# A nanobody against a bacterial VOC domain-containing protein

Our target is a bacterial VOC domain-containing protein: MQIGHIELFVTDTAQARQFYEDVLGLEVTAVQGNGQFIWLKLADTEILLRPGLESPFISAYDQATAGLVLYTDNIDQTARTLARRGLKFQVNDGDDDCLTFTDPDGHWFQLVNPEDH

Our starting nanobody, numbered sequentially along its chain: EVQLVESGGGLVQAGGSLRLSCVASGIIDGFGGAAWYRQPPGNERDWVATIIGKRILYADSVKGRFTVSRDNAKNTLYLQMNSLEPEDTATYYCWDDRYKIWGQGTLVTVSS

Co-folded model of the target and the binder:
């Protein structure tokens, strides 16, 4: 078996779409349900934004119940591009050069160069 | 209550230098992910630099001219601006991500 796609439950699909399309630069591939269901693609991965309830605030990546790790070959260039588009990175405790952030609904991400493991 | 206050802005001739300060009050554990932004007159707020952990990121337009530093004992973030150009004219803001707050801004004007 394999992961087919990822579903992210969001309180405002239009706001979430702005973040994923305009800040993260993901391609919108389909819109369904009067704009409530937005399909996005990042390389070979499909992501569905769909209506959900407000989640409890989680203040750090290592306290989240799930995290999505985004791979890049050039962390500094990718981070500069995202910061220019309005992304604000959050501290992840410790000496790691981990760049973490959330979407508007508090879904956690980490930006990583996989060769730096 | 956590507050950020920027200072050190003013009028400077092109090629000159300024050092901006962002003083934090009410911070218990120091800055989180901290950043400098600027808003040119009549334009949107643009990212300038970020300091998070050991990593420091600069916008391409300021790299090599601007330096971010931090003094945790004084709860102060600095922006050293060298080789200033007229296009650096803006209101400069600091941001702290742990507390999700902006400062009030300090105006920098670079004359030709």
């Amino acid at each position: 078996m394999q992961i087919g796609h990822i579903e992210l439950f969001v309180t405002d699909t239009a706001q979430a779409r702005q973040f994923y399309e305009d800040v993260l630069g993901l391609e919108v591939t389909a819109v369904q349900g009067n704009g409530q269901f937005i399909w996005l693609k990042l390389a070979d991965t499909e992501i569905l934004l769909r209506p959900g309830l407000e989640s409890p605030f989680i203040s750090a990546y290592d306290q989240a119940t799930a995290g999505l790790v985004l791979y890049t070959d050039n962390i500094d260039q990718t981070a500069r591009t995202l910061a220019r588009r309005g992304l604000k990175f959050q501290v992840n405790d410790g000496d790691d050069d981990c760049l973490t952030f959330t979407d508007p609904d508090g879904h956690w991400f980490q930006l990583v160069n996989p060769e730096d493991h | 209550e956590v507050q950020l206050v920027e200072s050190g802005g003013g009028l400077v001739q092109a090629g000159g230098s300024l050092r901006l300060s962002c003083v934090a009050s009410g911070i218990i554990d120091g800055f989180g992910g901290a950043a400098w932004y600027r808003q040119p007159p009549g334009n949107e707020r643009d990212w300038v630099a970020t300091i998070i952990g050991k990593r420091i990121l600069y916008a391409d337009s300021v790299k090599g001219r601007f330096t971010v530093s931090r003094d945790n004992a004084k709860n102060t973030l600095y922006l050293q601006m060298n080789s200033l150009e007229p296009e650096d004219t803006a209101t400069y803001y600091c941001w702290d991500d742990r507390y999700k707050i902006w400062g009030q801004g300090t105006l920098v004007t670079v004359s030709s």

Every structure here is computed, and every verdict on binding comes from scoring those predicted interfaces, not from measurement.

## CDR1 and CDR2 along target residues 89 to 91

Introduce G32K/I52Q and what you get is a predicted decline in binding. In the parent, our best design at any given moment, G32 of CDR1 grazes the target's V91, while I52 of CDR2 rests on its F89, V91 and L99. The mutant has no reliable pose. A polar glutamine may suit that hydrophobic patch poorly, but we cannot yet separate the two swaps.

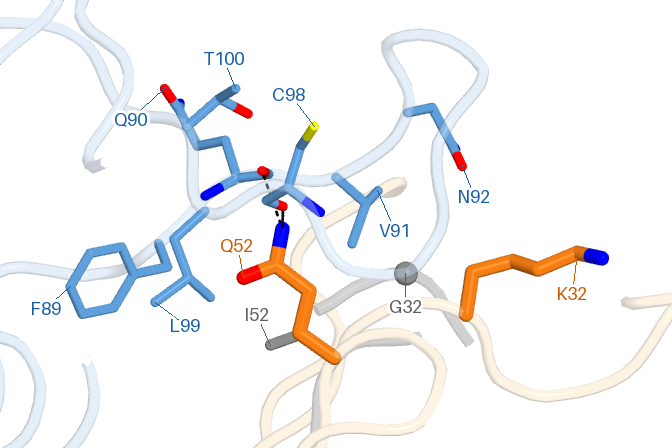
G32K and I52Q near target F89, V91 and L99, with old side chains in gray, new ones in orange and target residues in blue. The close-ups each come from a single predicted structure, whose polar contacts are dashed; the discussion ignores those that don't recur across predictions.

If the binder takes on G33H, its engagement with the target will likely be impaired. G33, also in CDR1, just brushes target F89 and V91. With histidine there, the complex cannot be modelled with confidence. Perhaps the ring needs room that this spot lacks, or the loop needs glycine's backbone freedom.

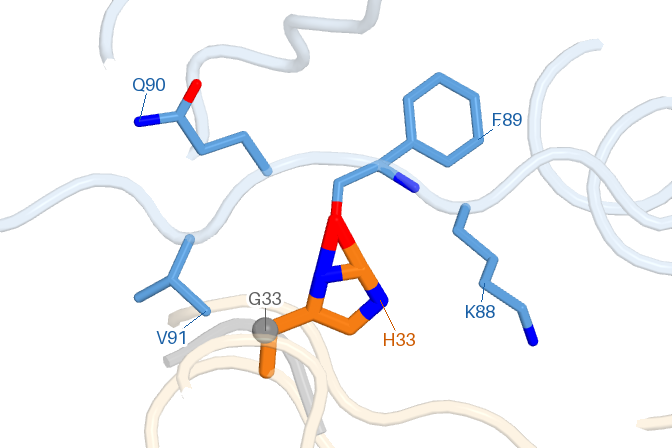
G33H beside target residues K88 to V91.

Predicted affinity after I52F/D97F stands below that of the parent. We replace the isoleucine on the hydrophobic patch and the CDR3 aspartate that lies against target Q90, and the pose becomes uncertain. Two rigid rings may be hard to accommodate, although either swap could be responsible.

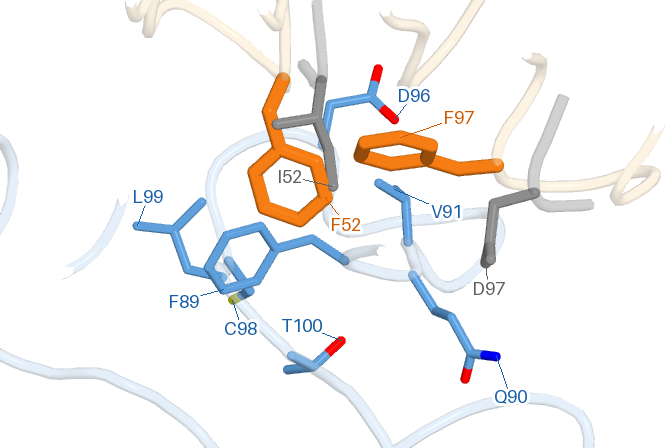
I52F and D97F with target F89, Q90, V91 and L99.

The G32K change alone seems to help predicted binding. Where glycine scarcely reached target V91, lysine now lies against it, plausibly using the hydrocarbon stretch of its side chain. This also makes I52Q the likely culprit in our first mutant. We carry G32K forward in a new parent.

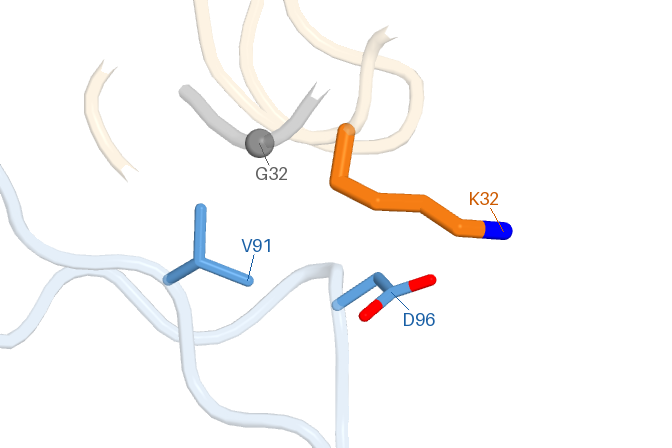
G32K near target V91 and D96, with the old binder laid onto the new pose.

Introduce I52W/Y58V and you get a steep decline in predicted binding. In this parent, I52 sits against target F89 and Q90, and Y58, further along CDR2, makes only glancing contact with target R80. No dependable pose emerges for the mutant. Tryptophan may be too large for the isoleucine's place, but the valine's share is unknown.

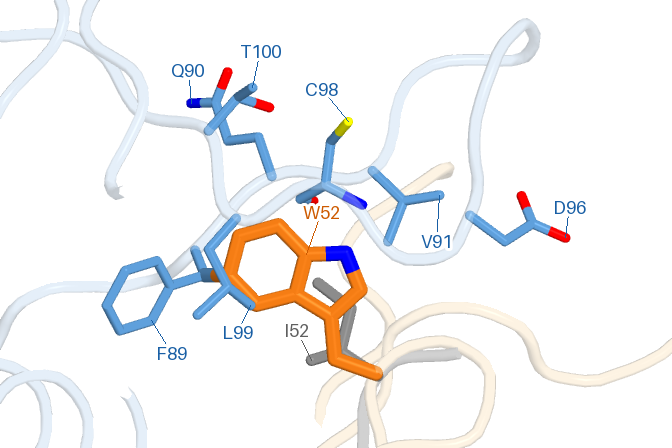
I52W among target F89, Q90, V91 and L99.

If the binder takes on G33P/I52L, its engagement will likely be badly impaired. The parent's G33 skims target V91 and its I52 meets F89 and Q90, but the mutant cannot be placed reliably. Proline restricts the backbone, and leucine branches at a different carbon from isoleucine, so either could upset the fit.

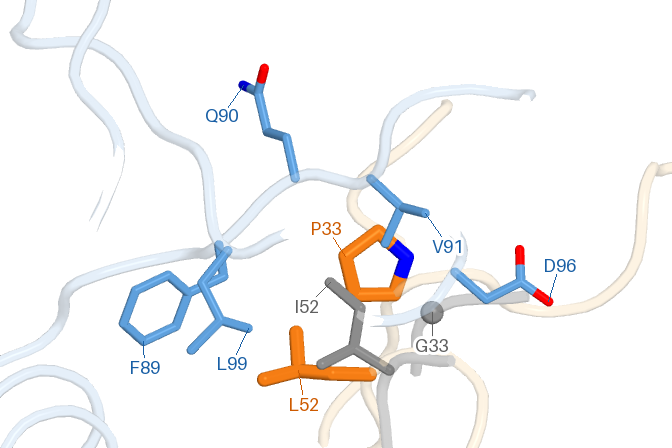
G33P and I52L facing target F89, Q90, V91 and L99.

Modelled affinity after G33E stands below the parent's. Glycine's light touch on target V91 again gives way to an uncertain pose. Glutamate and histidine have now each lost on their own here, which suggests that the trouble is having a sizeable side chain, or giving up glycine's flexibility.

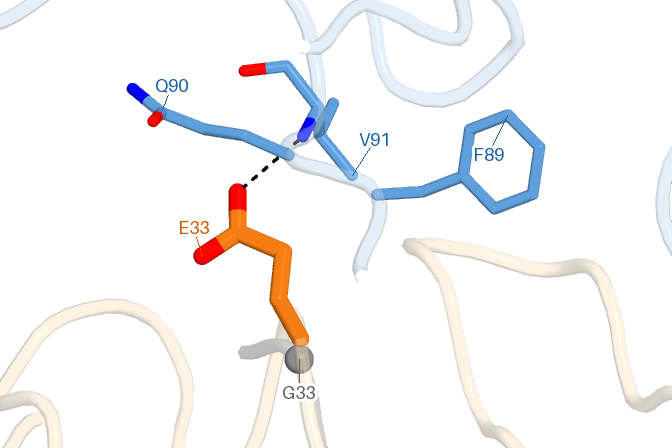
G33E next to target F89, Q90 and V91.

## CDR3 and the CDR2 contacts around the target's helix

The I56E/D97L change seems to help greatly in the prediction. Position 56, in CDR2, has no lasting target contact before or after. The binder's D97 lay against target Q90 and V91 and hydrogen-bonded to the V91 backbone. Leucine instead nestles against F89 and V91, with a backbone-to-backbone hydrogen bond to V91.

Elsewhere, the binder's K32 gains contact with target D93, its R98 forms a salt bridge with D93, and its K100 hydrogen-bonds to Q90. A hydrophobic side chain on hydrophobic neighbours is an appealing explanation, but neither swap is tested alone. Both go into the new parent.

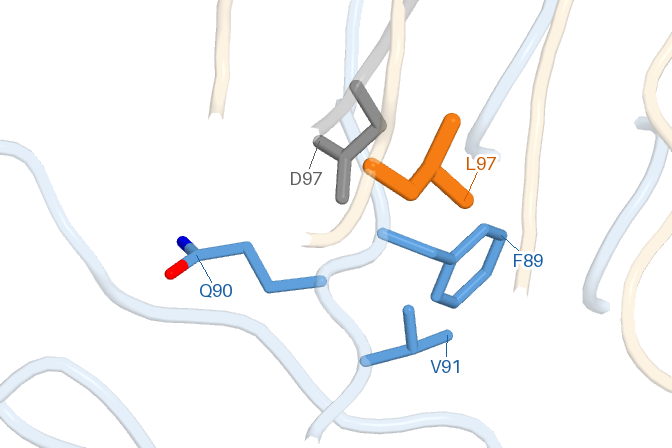
D97L against target F89, Q90 and V91.

Introduce L57F/R98F and the result is a large predicted decline in binding. The binder's L57, in CDR2, lies on the target's helix at D76, A79 and R80. Phenylalanine keeps the first two and trades R80 for L99. In CDR3, F98 retains the arginine's contacts with target N92 and D93 and adds V91, but it cannot make the salt bridge to D93. The lost charge pair, the bulk at the helix, or both may be the cost.

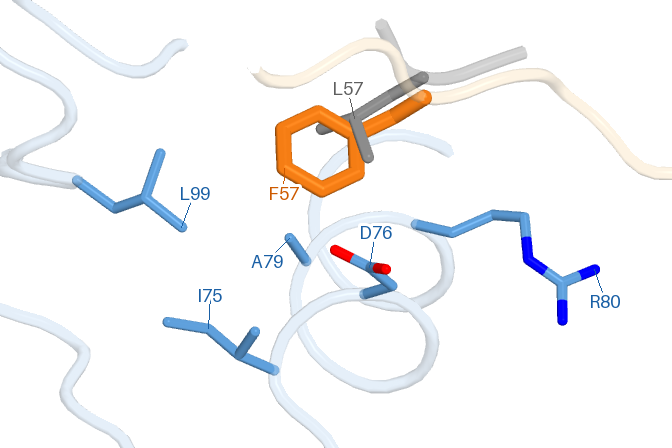
L57F by target D76, A79, R80 and L99.

If the binder takes on R55Y/K100Y, its engagement will likely be much weaker. R55, in CDR2, forms a salt bridge with target D76, hydrogen-bonds to the backbone of target D97 and touches I75, D97 and L99. Tyrosine keeps only the I75 and L99 contacts. In CDR3, Y100 exchanges lysine's hydrogen bond to target Q90 for bonds to the backbone of K88 and F89. Those new bonds apparently cannot make up for what the two basic residues provided.

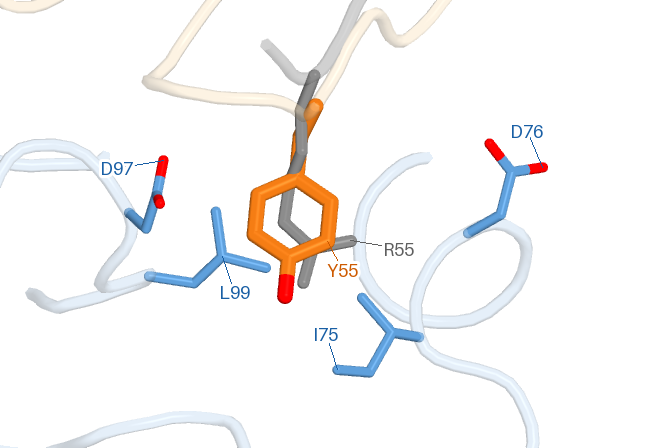
R55Y among target I75, D76, D97 and L99.

## The target's acidic loop and the R80 side of its helix

Predicted affinity after K32R stands below that of the parent. The binder's lysine touches target D93 and D95 and forms a salt bridge with D95. Arginine stays on D93 and hydrogen-bonds to its backbone, but pairs with D96 instead. Since the charge is unchanged, lysine's shape or its pairing with D95 may be what suits this loop.

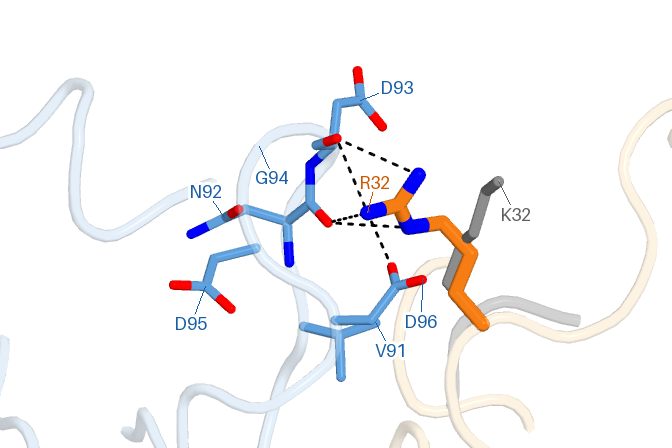
K32R along the target loop from V91 to D96.

The Y58D change seems to help binding in the model. Tyrosine and aspartate both barely reach target R80, and the binder's framework W47 actually loses its contact with R84, so the contacts do not explain the gain. A negative charge near an arginine-rich helix might be favourable at a distance, but that is conjecture. Y58D joins the parent.

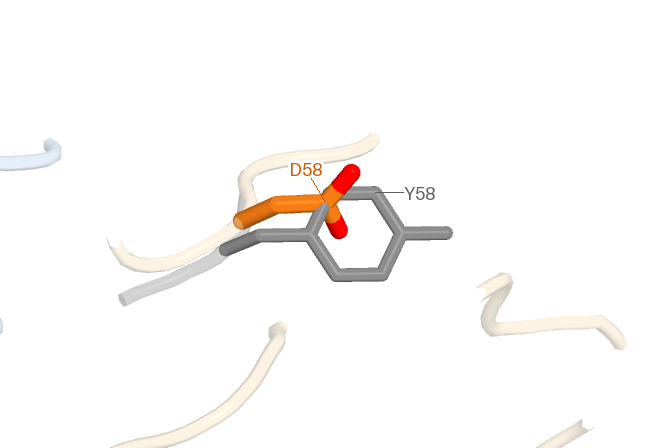
Y58D, with no target residue close enough to be drawn.

Introduce G33D/I52V and you get a sharp drop in predicted binding. The binder's D33 adds contact with target Q90 and a hydrogen bond to the V91 backbone, where glycine hardly touched. At position 52, the smaller valine meets target F89, Q90 and L99, whereas isoleucine met F89, V91 and D97. Meanwhile, the binder's K32 loses its hold on D93 and D95, and its K54 loses a backbone hydrogen bond to target D97. The pair seems to buy local contacts at the expense of the acidic loop.

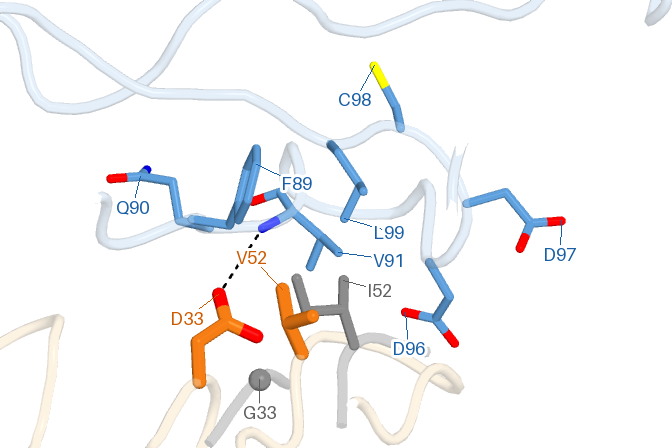
G33D and I52V near target F89, Q90, V91, D97 and L99.

If the binder takes on L57W, its engagement will likely be severely impaired. Tryptophan keeps leucine's contacts with target D76, A79 and R80, reaches L99 and adds hydrogen bonds to D76. Yet the binder's K32 loses its salt bridge to D95, and I52 slips off target V91 and D97 onto L99. I infer that a large ring at the helix shifts the binder away from better contacts, a reading that also fits the earlier loss with L57F/R98F.

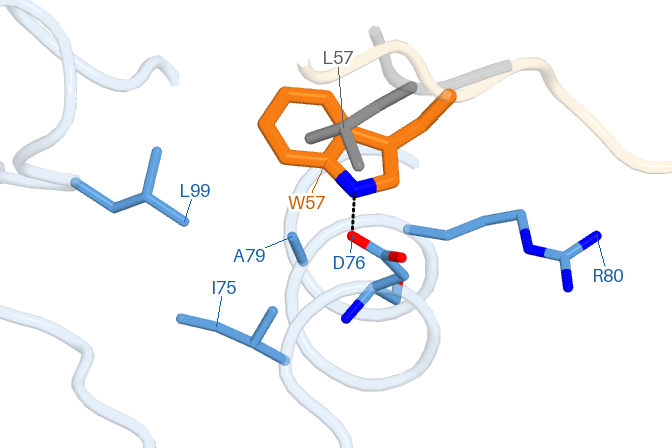
L57W against target D76, A79, R80 and L99.

Computed affinity after K32P/G33N stands far below the parent's. We remove the lysine that touches target D93 and pairs with D95, along with the glycine beside V91, and no trustworthy pose remains. Losing the charge and restricting the CDR1 backbone could both contribute.

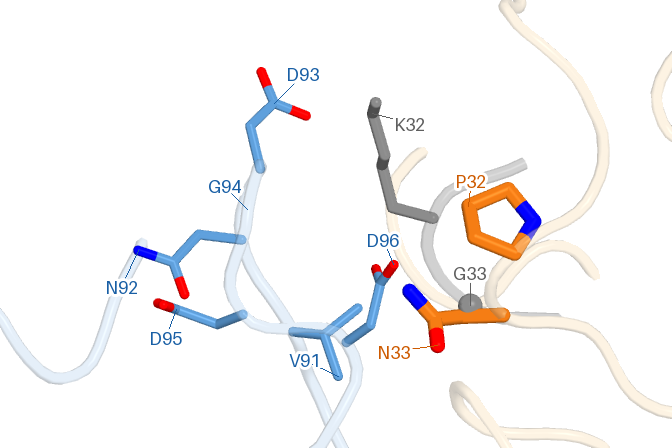
K32P and G33N beside target residues V91 to D96.

## CDR3 against target F89 and V91

The R55S/L97N change seems to hurt predicted binding badly. Serine makes no steady contact, so the arginine's links to target D76, D97 and L99 disappear. The binder's N97 gives up leucine's packing and backbone bond with V91, and instead hydrogen-bonds to the backbone of K88 and F89. Its K32 also loses the D95 salt bridge. With two anchors altered together, we cannot divide the blame.

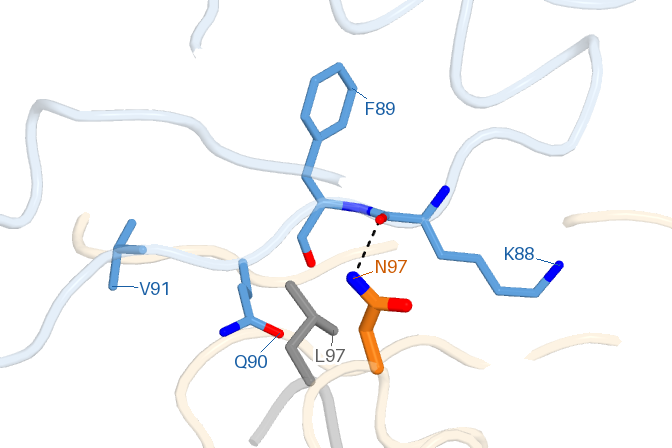
L97N alongside target K88, F89, Q90 and V91.

Introduce L97F and what you get is a decline in modelled binding. Phenylalanine still covers target F89 and V91 and adds K88, but the backbone-to-backbone bond with V91 is gone. The binder's I52 and R55 also lose their contact and hydrogen bond, respectively, with target D97. Being hydrophobic is apparently not enough here: leucine's size may let the two backbones meet.

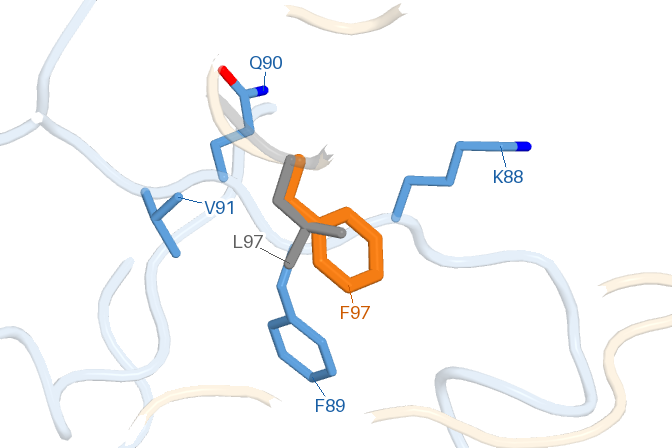
L97F over target K88, F89 and V91.

## The whole interface

The best design overall carries G32K/I56E/Y58D/D97L. It has a confidently modelled interface and is predicted to bind far better than our starting nanobody.

Its sequence is: EVQLVESGGGLVQAGGSLRLSCVASGIIDGFKGAAWYRQPPGNERDWVATIIGKRELDADSVKGRFTVSRDNAKNTLYLQMNSLEPEDTATYYCWDLRYKIWGQGTLVTVSS

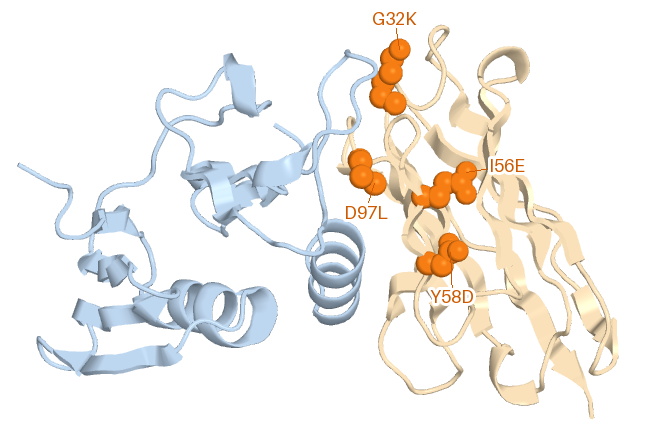
The final complex, with the target in pale blue, the binder in pale orange and the side chains that differ from the start as orange spheres.

So what does this target want? At its F89 and V91, the predictions favor medium-sized aliphatic side chains: the binder's I52 and L97, with the latter's backbone bonded to V91. Along the helix they favor leucine at binder position 57, while framework W47 covers target R80 and A83. The binder's Y37, W95 and W102 all rest against target K88.

Around that core, the predictions favor positive charges facing the target's aspartates, with binder K32 paired to D95, R98 to D93 and R55 to D76. The binder's K100 hydrogen-bonds to target Q90, and its D60 pairs with target R80, although its K63 remains close to that same positive charge. The acidic residues at binder positions 56 and 58 make little or no contact, and only Y58D shows a predicted benefit on its own.

The predictions argue against replacing the binder's G33 or I52, though I52 is only ever changed alongside another swap. They also disfavor larger rings in place of L57 or L97, arginine in place of K32, and mutants that give up the salt bridges. Above all, they warn against judging a swap by the contacts it adds, because several mutants gain hydrogen bonds locally, lose contacts elsewhere and are expected to bind worse.